The target is a bacterial C_GCAxxG_C_C family protein.

Target sequence: MESKIREAVDKKISGKYNCAQAVACSYADVVQSDEDALYNAAAAFGAGMGCMEGTCGAIVGAGIVLGLKYKDKARAMKALKQVLLAFKQRNGCTICKQLKGLETKKVVRECNDCVADAAEFLENVLTAE

Starting antibody Fv, numbered sequentially along each chain: VH: DVQLQESGPSLVKPSQTLSLTCSVTGDSITSNSWSWIRKFPGNRLEYMGFVGRYGYTYYNPSLKSRISITRDTSKNQYYLDLNSVTTEDTATYYCANNQLEYWGQGTLVTVSA VL: DIVLTQSPATLSVTPGNSVSLSCRASQSIFQNLHWYQQKSHESPRLLIKYADALESGIPSRFSGSGSGTDFTLSINSVETEDFGMYFCQQSLEYPYTFGGGTKLEIK

In silico complex, binder last:
Amino acid sequence: MESKIREAVDKKISGKYNCAQAVACSYADVVQSDEDALYNAAAAFGAGMGCMEGTCGAIVGAGIVLGLKYKDKARAMKALKQVLLAFKQRNGCTICKQLKGLETKKVVRECNDCVADAAEFLENVLTAE
Amino acid sequence: DVQLQESGPSLVKPSQTLSLTCSVTGDSITSNSWSWIRKFPGNRLEYMGFVGRYGYTYYNPSLKSRISITRDTSKNQYYLDLNSVTTEDTATYYCANNQLEYWGQGTLVTVSA
Amino acid sequence: DIVLTQSPATLSVTPGNSVSLSCRASQSIFQNLHWYQQKSHESPRLLIKYADALESGIPSRFSGSGSGTDFTLSINSVETEDFGMYFCQQSLEYPYTFGGGTKLEIK
Repeated sequence: MESKIREAVDKKISGKYNCAQAVACSYADVVQSDEDALYNAAAAFGAGMGCMEGTCGAIVGAGIVLGLKYKDKARAMKALKQVLLAFKQRNGCTICKQLKGLETKKVVRECNDCVADAAEFLENVLTAE
Repeated sequence: DVQLQESGPSLVKPSQTLSLTCSVTGDSITSNSWSWIRKFPGNRLEYMGFVGRYGYTYYNPSLKSRISITRDTSKNQYYLDLNSVTTEDTATYYCANNQLEYWGQGTLVTVSA
Repeated sequence: DIVLTQSPATLSVTPGNSVSLSCRASQSIFQNLHWYQQKSHESPRLLIKYADALESGIPSRFSGSGSGTDFTLSINSVETEDFGMYFCQQSLEYPYTFGGGTKLEIK
């Protein structure tokens, strides 16, 4: 599979995609889905579900890709758990407000890097199969 | 404690390249993304762009063809190059981390014949 | 680009009184709004991040509120050291943008 990590980061930086959309839309060809459908499906999950209390949108975007790729809830959930645990191992947390440093007073991981990380871990899971 | 300091010329002639250096201490430049911001006379602030920890960059479309932001990890420095300047580029230039939490002291650059 | 409109442009206050500064975004930015203070010949100083989170080392008389398009910075019992410029900044999308500023001055 051709890597989509740079494409995902470029989408986020463009200002036209939130973190969830940036990850999900970059894998439209991989899951054989319409990009507009992925864009709308992921739209609500940016900025920690709009309030920073939710899971990082980039991880949610990875979950949308895995769901559409596997079309099997047990496989998709197992695969997303691997992505989330790898993300947590690298960054120490997965919740938007924690990543932004609202609880620690120092930014843990900026959004562009979170998109790159989630895309990397998504690809690791996809290519391991 | 992270500290940033701008350095470079205070006067640049029209059509030349404005080149500035930001020296970062207290953190490795590879552990964050780093930005340039400028403040025009009249208190208008403009975000110019950044260089990321993985080497990706963003440039404000208003400056896209004239701006380059680079870094030298061995010196723990990053740089602004702004080509083909005019008097409208006269401003105080700041370096900062991309979250805009830590700012340098700023350096006034005047573009004048 | 997301436009941030600050009001008033100038606010005169007697020390000891409380004030509120307004920032309005041209579209919803959720809570991706930050407040800075800048005194003469100094760099911007971050006061509030993500609409309402007080930055470390900032006095508790400063507070922020709002979400969506309307945001407020409040200063309870203004002190003489608080006079200067105040800017809002959005971080929802690039390019990041700043408001035009509010000058807080002694009455």

All structures and outcomes here are predicted, and none rests on a binding measurement.

What follows from mutating heavy Q to M at position 99, light A to S at 53 and light Y to E at 94? Predicted binding is stronger, and all three carry forward. In CDR-L3, light E94 gives up the tyrosine's packing on target I13 but keeps a hydrogen bond to N112 and adds a salt bridge to K12. Heavy M99 lies against target E110 as well as V107, while light S53 only grazes L102. The new charge pair may help, though no mutation is isolated.

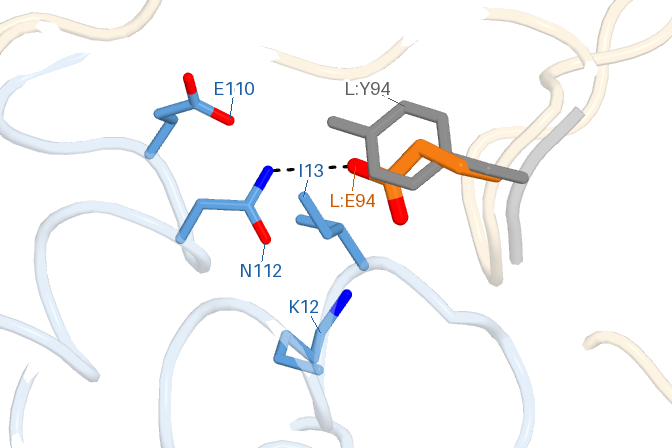
Light Y to E at position 94 near target K12, I13 and N112, with the old side chain gray, the new one orange and target residues blue. The close-ups each come from a single predicted structure, whose polar contacts are dashed; the text goes by what most predictions agree on, which may be fewer bonds.

How does the design fare with heavy R to F at position 53, heavy M to N at 99, light K to R at 49 and light S to D at 53? It is predicted to bind much more weakly than the best design so far, and no reliable pose emerges. Phenylalanine cannot make heavy R53's salt bridge to target D113, one possible cause among several.

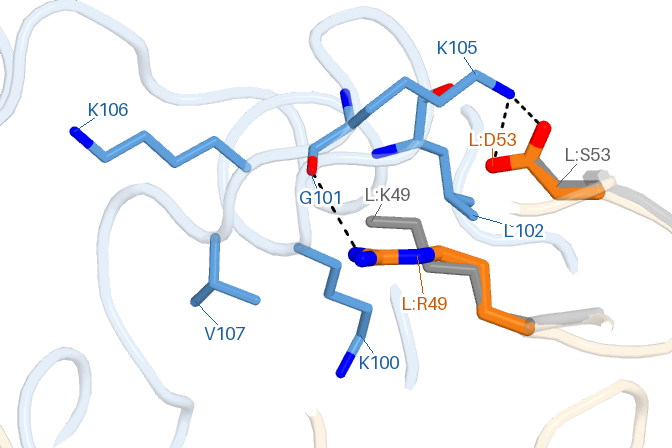
Light K to R at position 49 and S to D at 53, near target G101, L102 and K105.

What about heavy Y to A at position 56 with heavy E to W at 101? The pair is predicted to be strongly deleterious, leaving the binder's placement uncertain. Heavy Y56, in CDR-H2, rested on target V9 and N112 and hydrogen-bonded to D113, which alanine is too small to reproduce. Tryptophan may also crowd target V107, which heavy E101 touched.

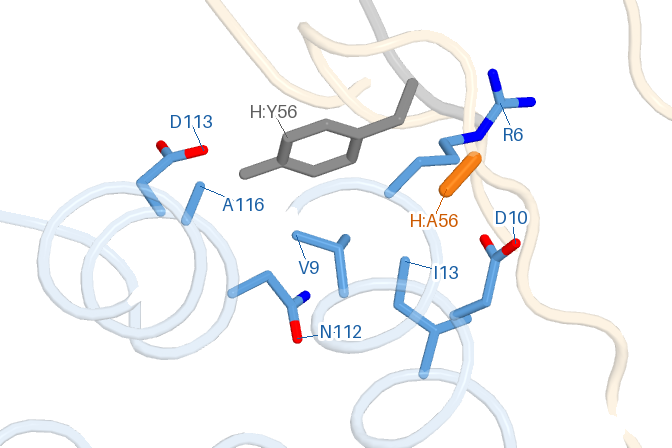
Heavy Y to A at position 56, near target V9, N112 and D113.

What does light N to L at position 32 do alone? The design is predicted to bind more tightly and becomes the best so far. This CDR-L1 asparagine had no lasting contact, whereas leucine nestles against target M52 and L102, probably burying their nonpolar surface. The pose shifts, bringing light F30 onto target C51 and M52, while light Y50 trades packing on M52 and K100 for a hydrogen bond to the K100 backbone.

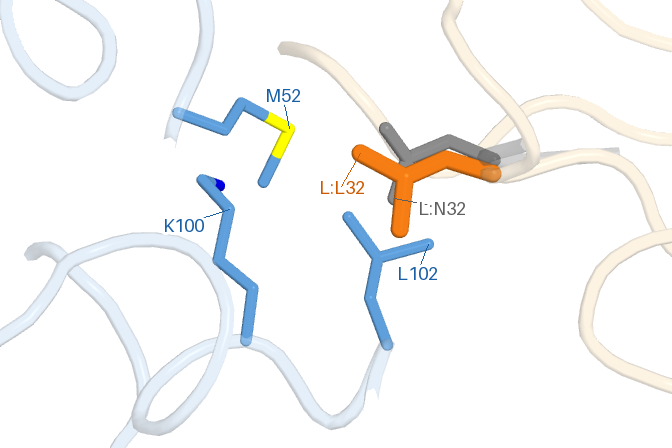
Light N to L at position 32 near target M52, K100 and L102, with the old binder overlaid on the new pose.

Suppose heavy Y goes to R at position 54, heavy T to V at 57, light F to Y at 30 and light Y to D at 50? Predicted binding is far weaker, with no dependable pose. Heavy Y54 hydrogen-bonded to target R109, which arginine might repel, and aspartate lacks the ring that light Y50 laid across target G101, L102 and K105.

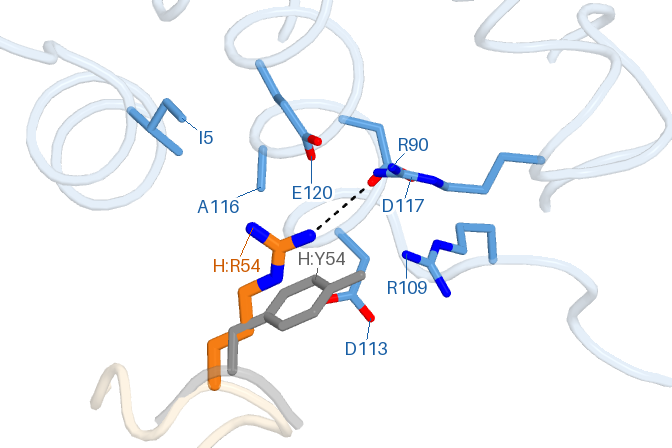
Heavy Y to R at position 54, near target R109, D113 and A116.

What happens with light F to V at position 30, light Y to V at 50 and light S to R at 91? The trial is predicted to be neutral and is not kept. Light V30 still covers target M52 and light V50 still meets L102 and K105, but the bond to the K100 backbone goes. Light R91 forms a salt bridge with target E110, while heavy S33 and Y54 lose hydrogen bonds. Gains and losses may cancel.

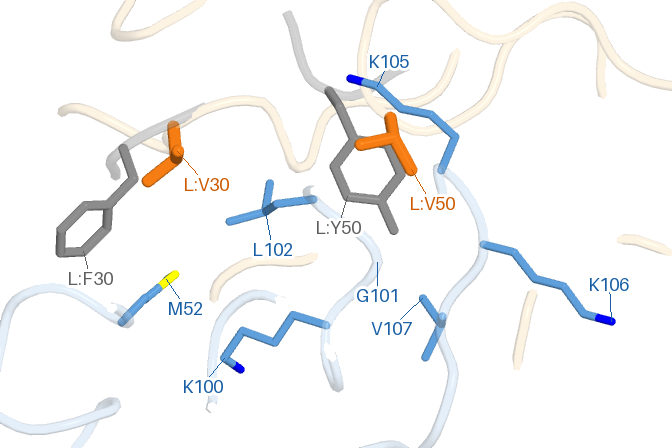
Light Y to V at position 50 and F to V at 30, near target M52, L102 and K105.

How about heavy F to L at position 50 with light K to D at 49? Predicted binding is about the same, so the best design so far stands. Heavy position 50 hardly reaches the target either way. Light K49, a framework residue, packed on target K105 and bonded to its backbone. Aspartate only brushes K105, but a new bond from the light Y50 backbone may compensate.

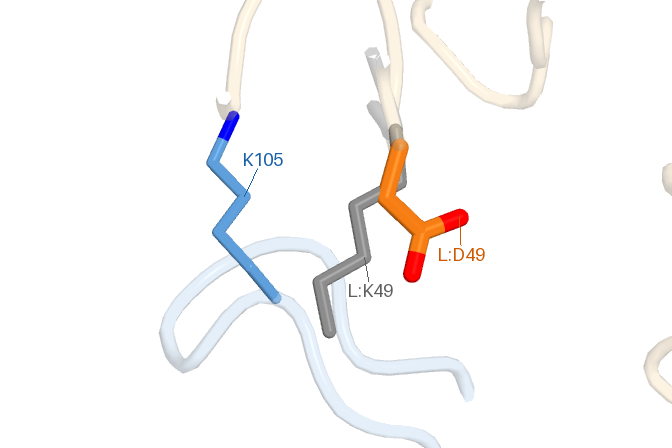
Light K to D at position 49, beside target K105.

What comes of light L to H at position 32 and light K to W at 49? The design is predicted to bind far more weakly, and its pose becomes unreliable. The more polar histidine probably suits target M52 and L102 less well than leucine, and tryptophan may be too bulky beside K105. Their effects cannot be separated.

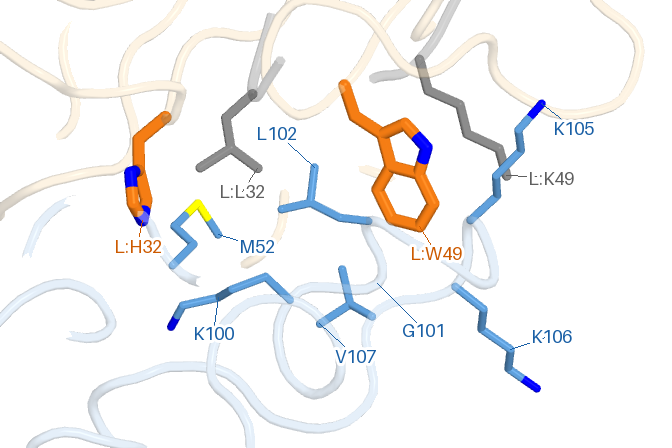
Light K to W at position 49 and L to H at 32, near target M52, L102 and K105.

What is the effect of heavy Y to W at position 54 alone? It is predicted to be deleterious. Tryptophan keeps contact with target A116 but loses the packing on D113 and the hydrogen bond to R109, and heavy S33 lets go of target E110. The site seems to favor tyrosine's shape and hydroxyl over a larger ring.

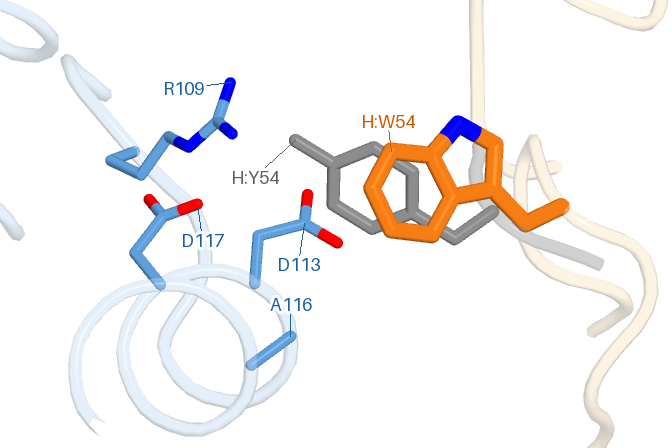
Heavy Y to W at position 54, near target R109, D113 and A116.

And heavy S to T at position 33, in CDR-H1? Predicted binding is essentially unchanged, and serine stays. Threonine loses the hydrogen bond to target E110, and heavy Y54 slips off D113, so the serine's bond appears dispensable.

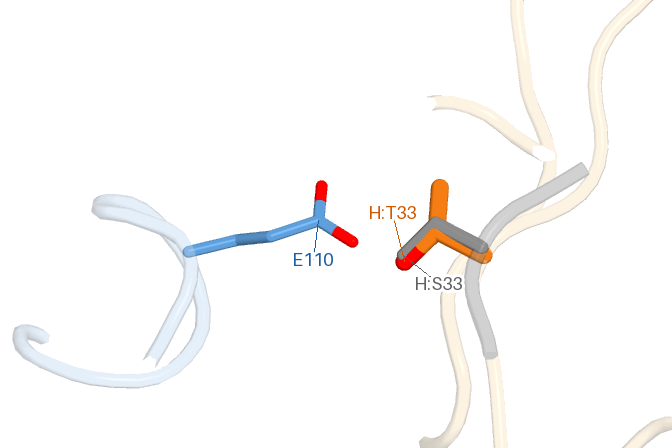
Heavy S to T at position 33, beside target E110.

What results from heavy R to H at position 53, heavy M to Q at 99, light S to A at 53 and light Y to R at 96? Predicted binding is much weaker, and the complex cannot be modelled reliably. Histidine is shorter than arginine and mostly uncharged, so the salt bridge to target D113 probably suffers. Light R96 also adds charge where tyrosine had no stable contact, so the cause is unsettled.

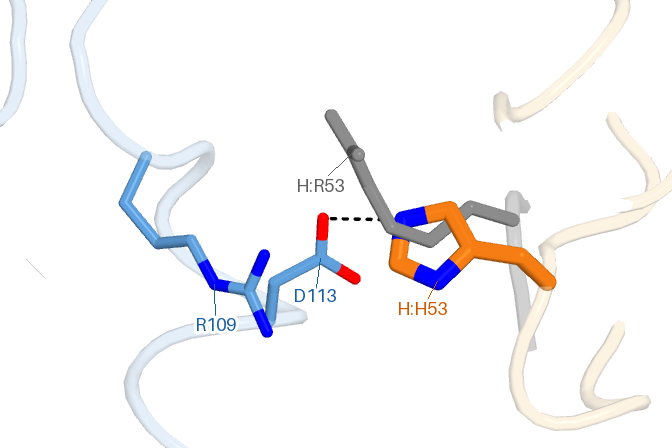
Heavy R to H at position 53, near target R109 and D113.

How does heavy Y to E at position 56 fare with light D to E at 52? The pair is predicted to be highly deleterious, with no trustworthy pose. Glutamate removes the ring lying on target R6 and V9 and puts negative charge near D113. Lengthening light D52 might also disturb its salt bridge to target K105.

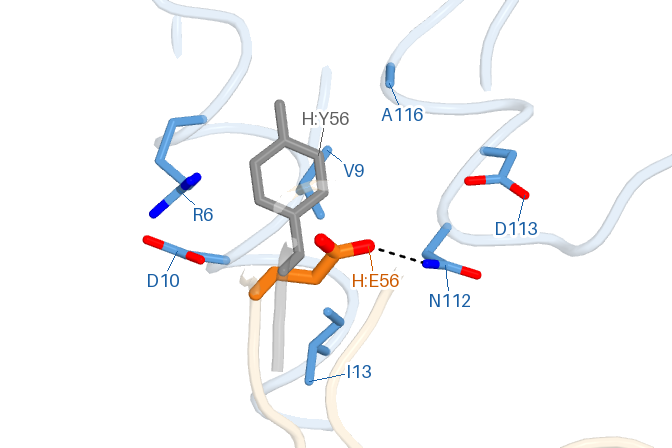
Heavy Y to E at position 56, near target R6, V9 and D113.

What if heavy Y goes to D at position 56 and light Y to L at 50? The design is predicted to bind much more weakly, and no clear pose forms. Leucine cannot bond to the target K100 backbone, but valine was tolerated here in another combination. Suspicion therefore leans toward heavy position 56, where alanine and both acids have now accompanied large losses.

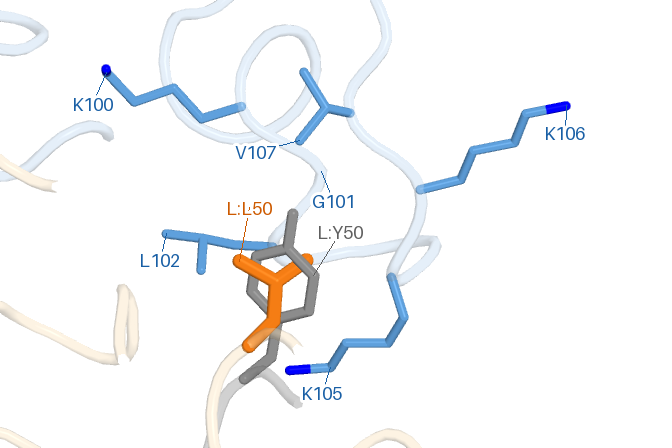
Light Y to L at position 50, near target K100, L102 and K105.

What follows from heavy S to G at position 33 with heavy M to Q at 99? Predicted binding is stronger, and both carry forward. Glycine gives up the hydrogen bond to target E110, but the restored CDR-H3 glutamine makes one while still packing on V107. Heavy Y54 also settles against target D117. An amide plausibly suits E110 better than methionine does, although the glycine may contribute.

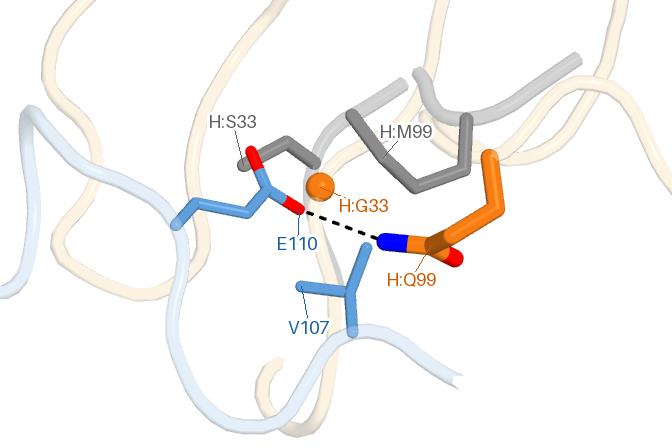
Heavy M to Q at position 99 and S to G at 33, near target V107 and E110.

How does the design respond to heavy Y to H at position 54, light F to G at 30, light D to T at 52 and light E to L at 94? It is predicted to bind far more weakly, with its placement unresolved. Histidine may not reach target R109 and D117, glycine cannot cover C51 and M52, threonine cannot form the K105 salt bridge, and leucine cannot bond to N112. Any of these could matter.

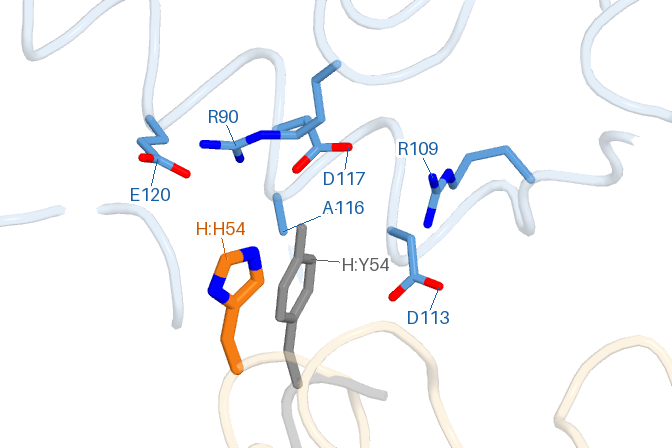
Heavy Y to H at position 54, near target R109, D113 and D117.

What about heavy Y to F at position 54, light F to L at 30 and light Y to L at 50? Predicted binding is much weaker, without a credible pose. Phenylalanine lacks the hydroxyl for bonding to target R109 and D117, a plausible cause, but both light-chain rings disappear as well.

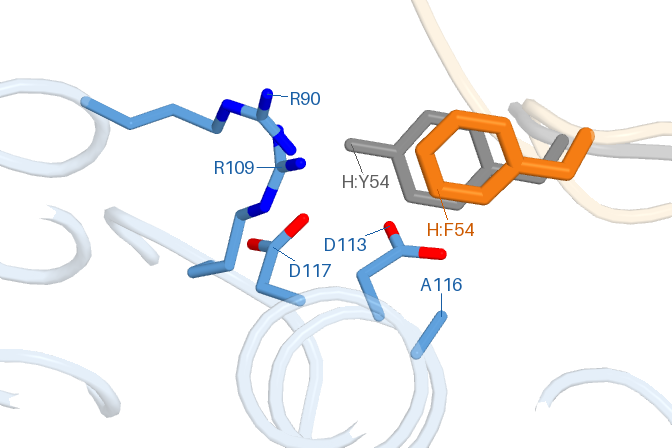
Heavy Y to F at position 54, near target R109, D113 and D117.

What happens with heavy F to L at position 50, light I to V at 29, light L to I at 92 and light E to S at 93? The set is predicted to be beneficial and is kept. Light I92 only skims target M52 and K100, and the other three make no persistent contact. Light L32 gains packing on target K100, but the contacts do not clearly explain the improvement.

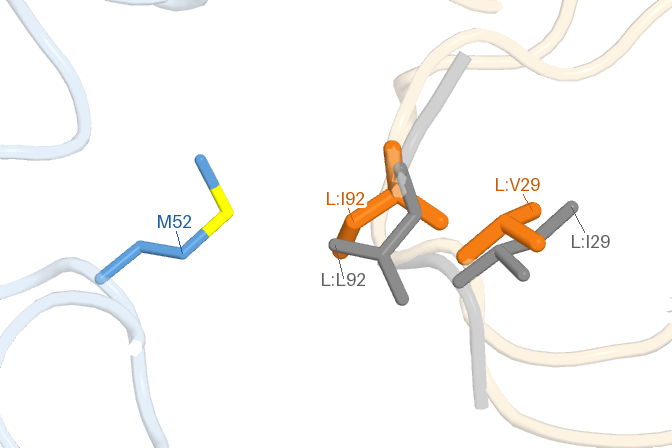
Light L to I at position 92 and I to V at 29, near target M52.

This is the best design overall, predicted to bind far more tightly than the start: VH: DVQLQESGPSLVKPSQTLSLTCSVTGDSITSNGWSWIRKFPGNRLEYMGLVGRYGYTYYNPSLKSRISITRDTSKNQYYLDLNSVTTEDTATYYCANNQLEYWGQGTLVTVSA VL: DIVLTQSPATLSVTPGNSVSLSCRASQSVFQLLHWYQQKSHESPRLLIKYADSLESGIPSRFSGSGSGTDFTLSINSVETEDFGMYFCQQSISEPYTFGGGTKLEIK

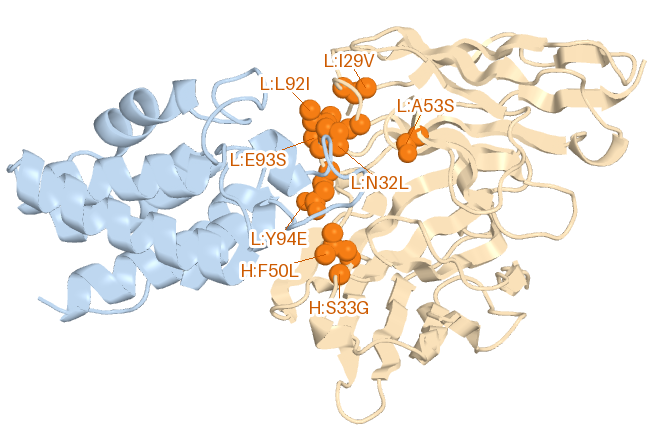
The final complex, with the target pale blue, the binder pale orange and side chains that differ from the start as orange spheres.

Against the target's helical face, the predictions favor tyrosine at heavy 54, bonding to R109 and D117, tyrosine at heavy 56, covering V9 and N112 and bonding to D113, and arginine at heavy 53, pairing with D113. Target E110 suits amides at heavy 98 and 99. The loop patch around target M52 and L102 favors nonpolar side chains, most clearly leucine at light 32, supported by light F30 and Y50. The best design also has acids at light 52, for target K105, and light 94, for N112.

The predictions argue against tryptophan at heavy 54. Less certainly, because other mutations came along, they disfavor any other tested replacement there, alanine or acids at heavy 56, losing the charge at heavy 53, and histidine at light 32.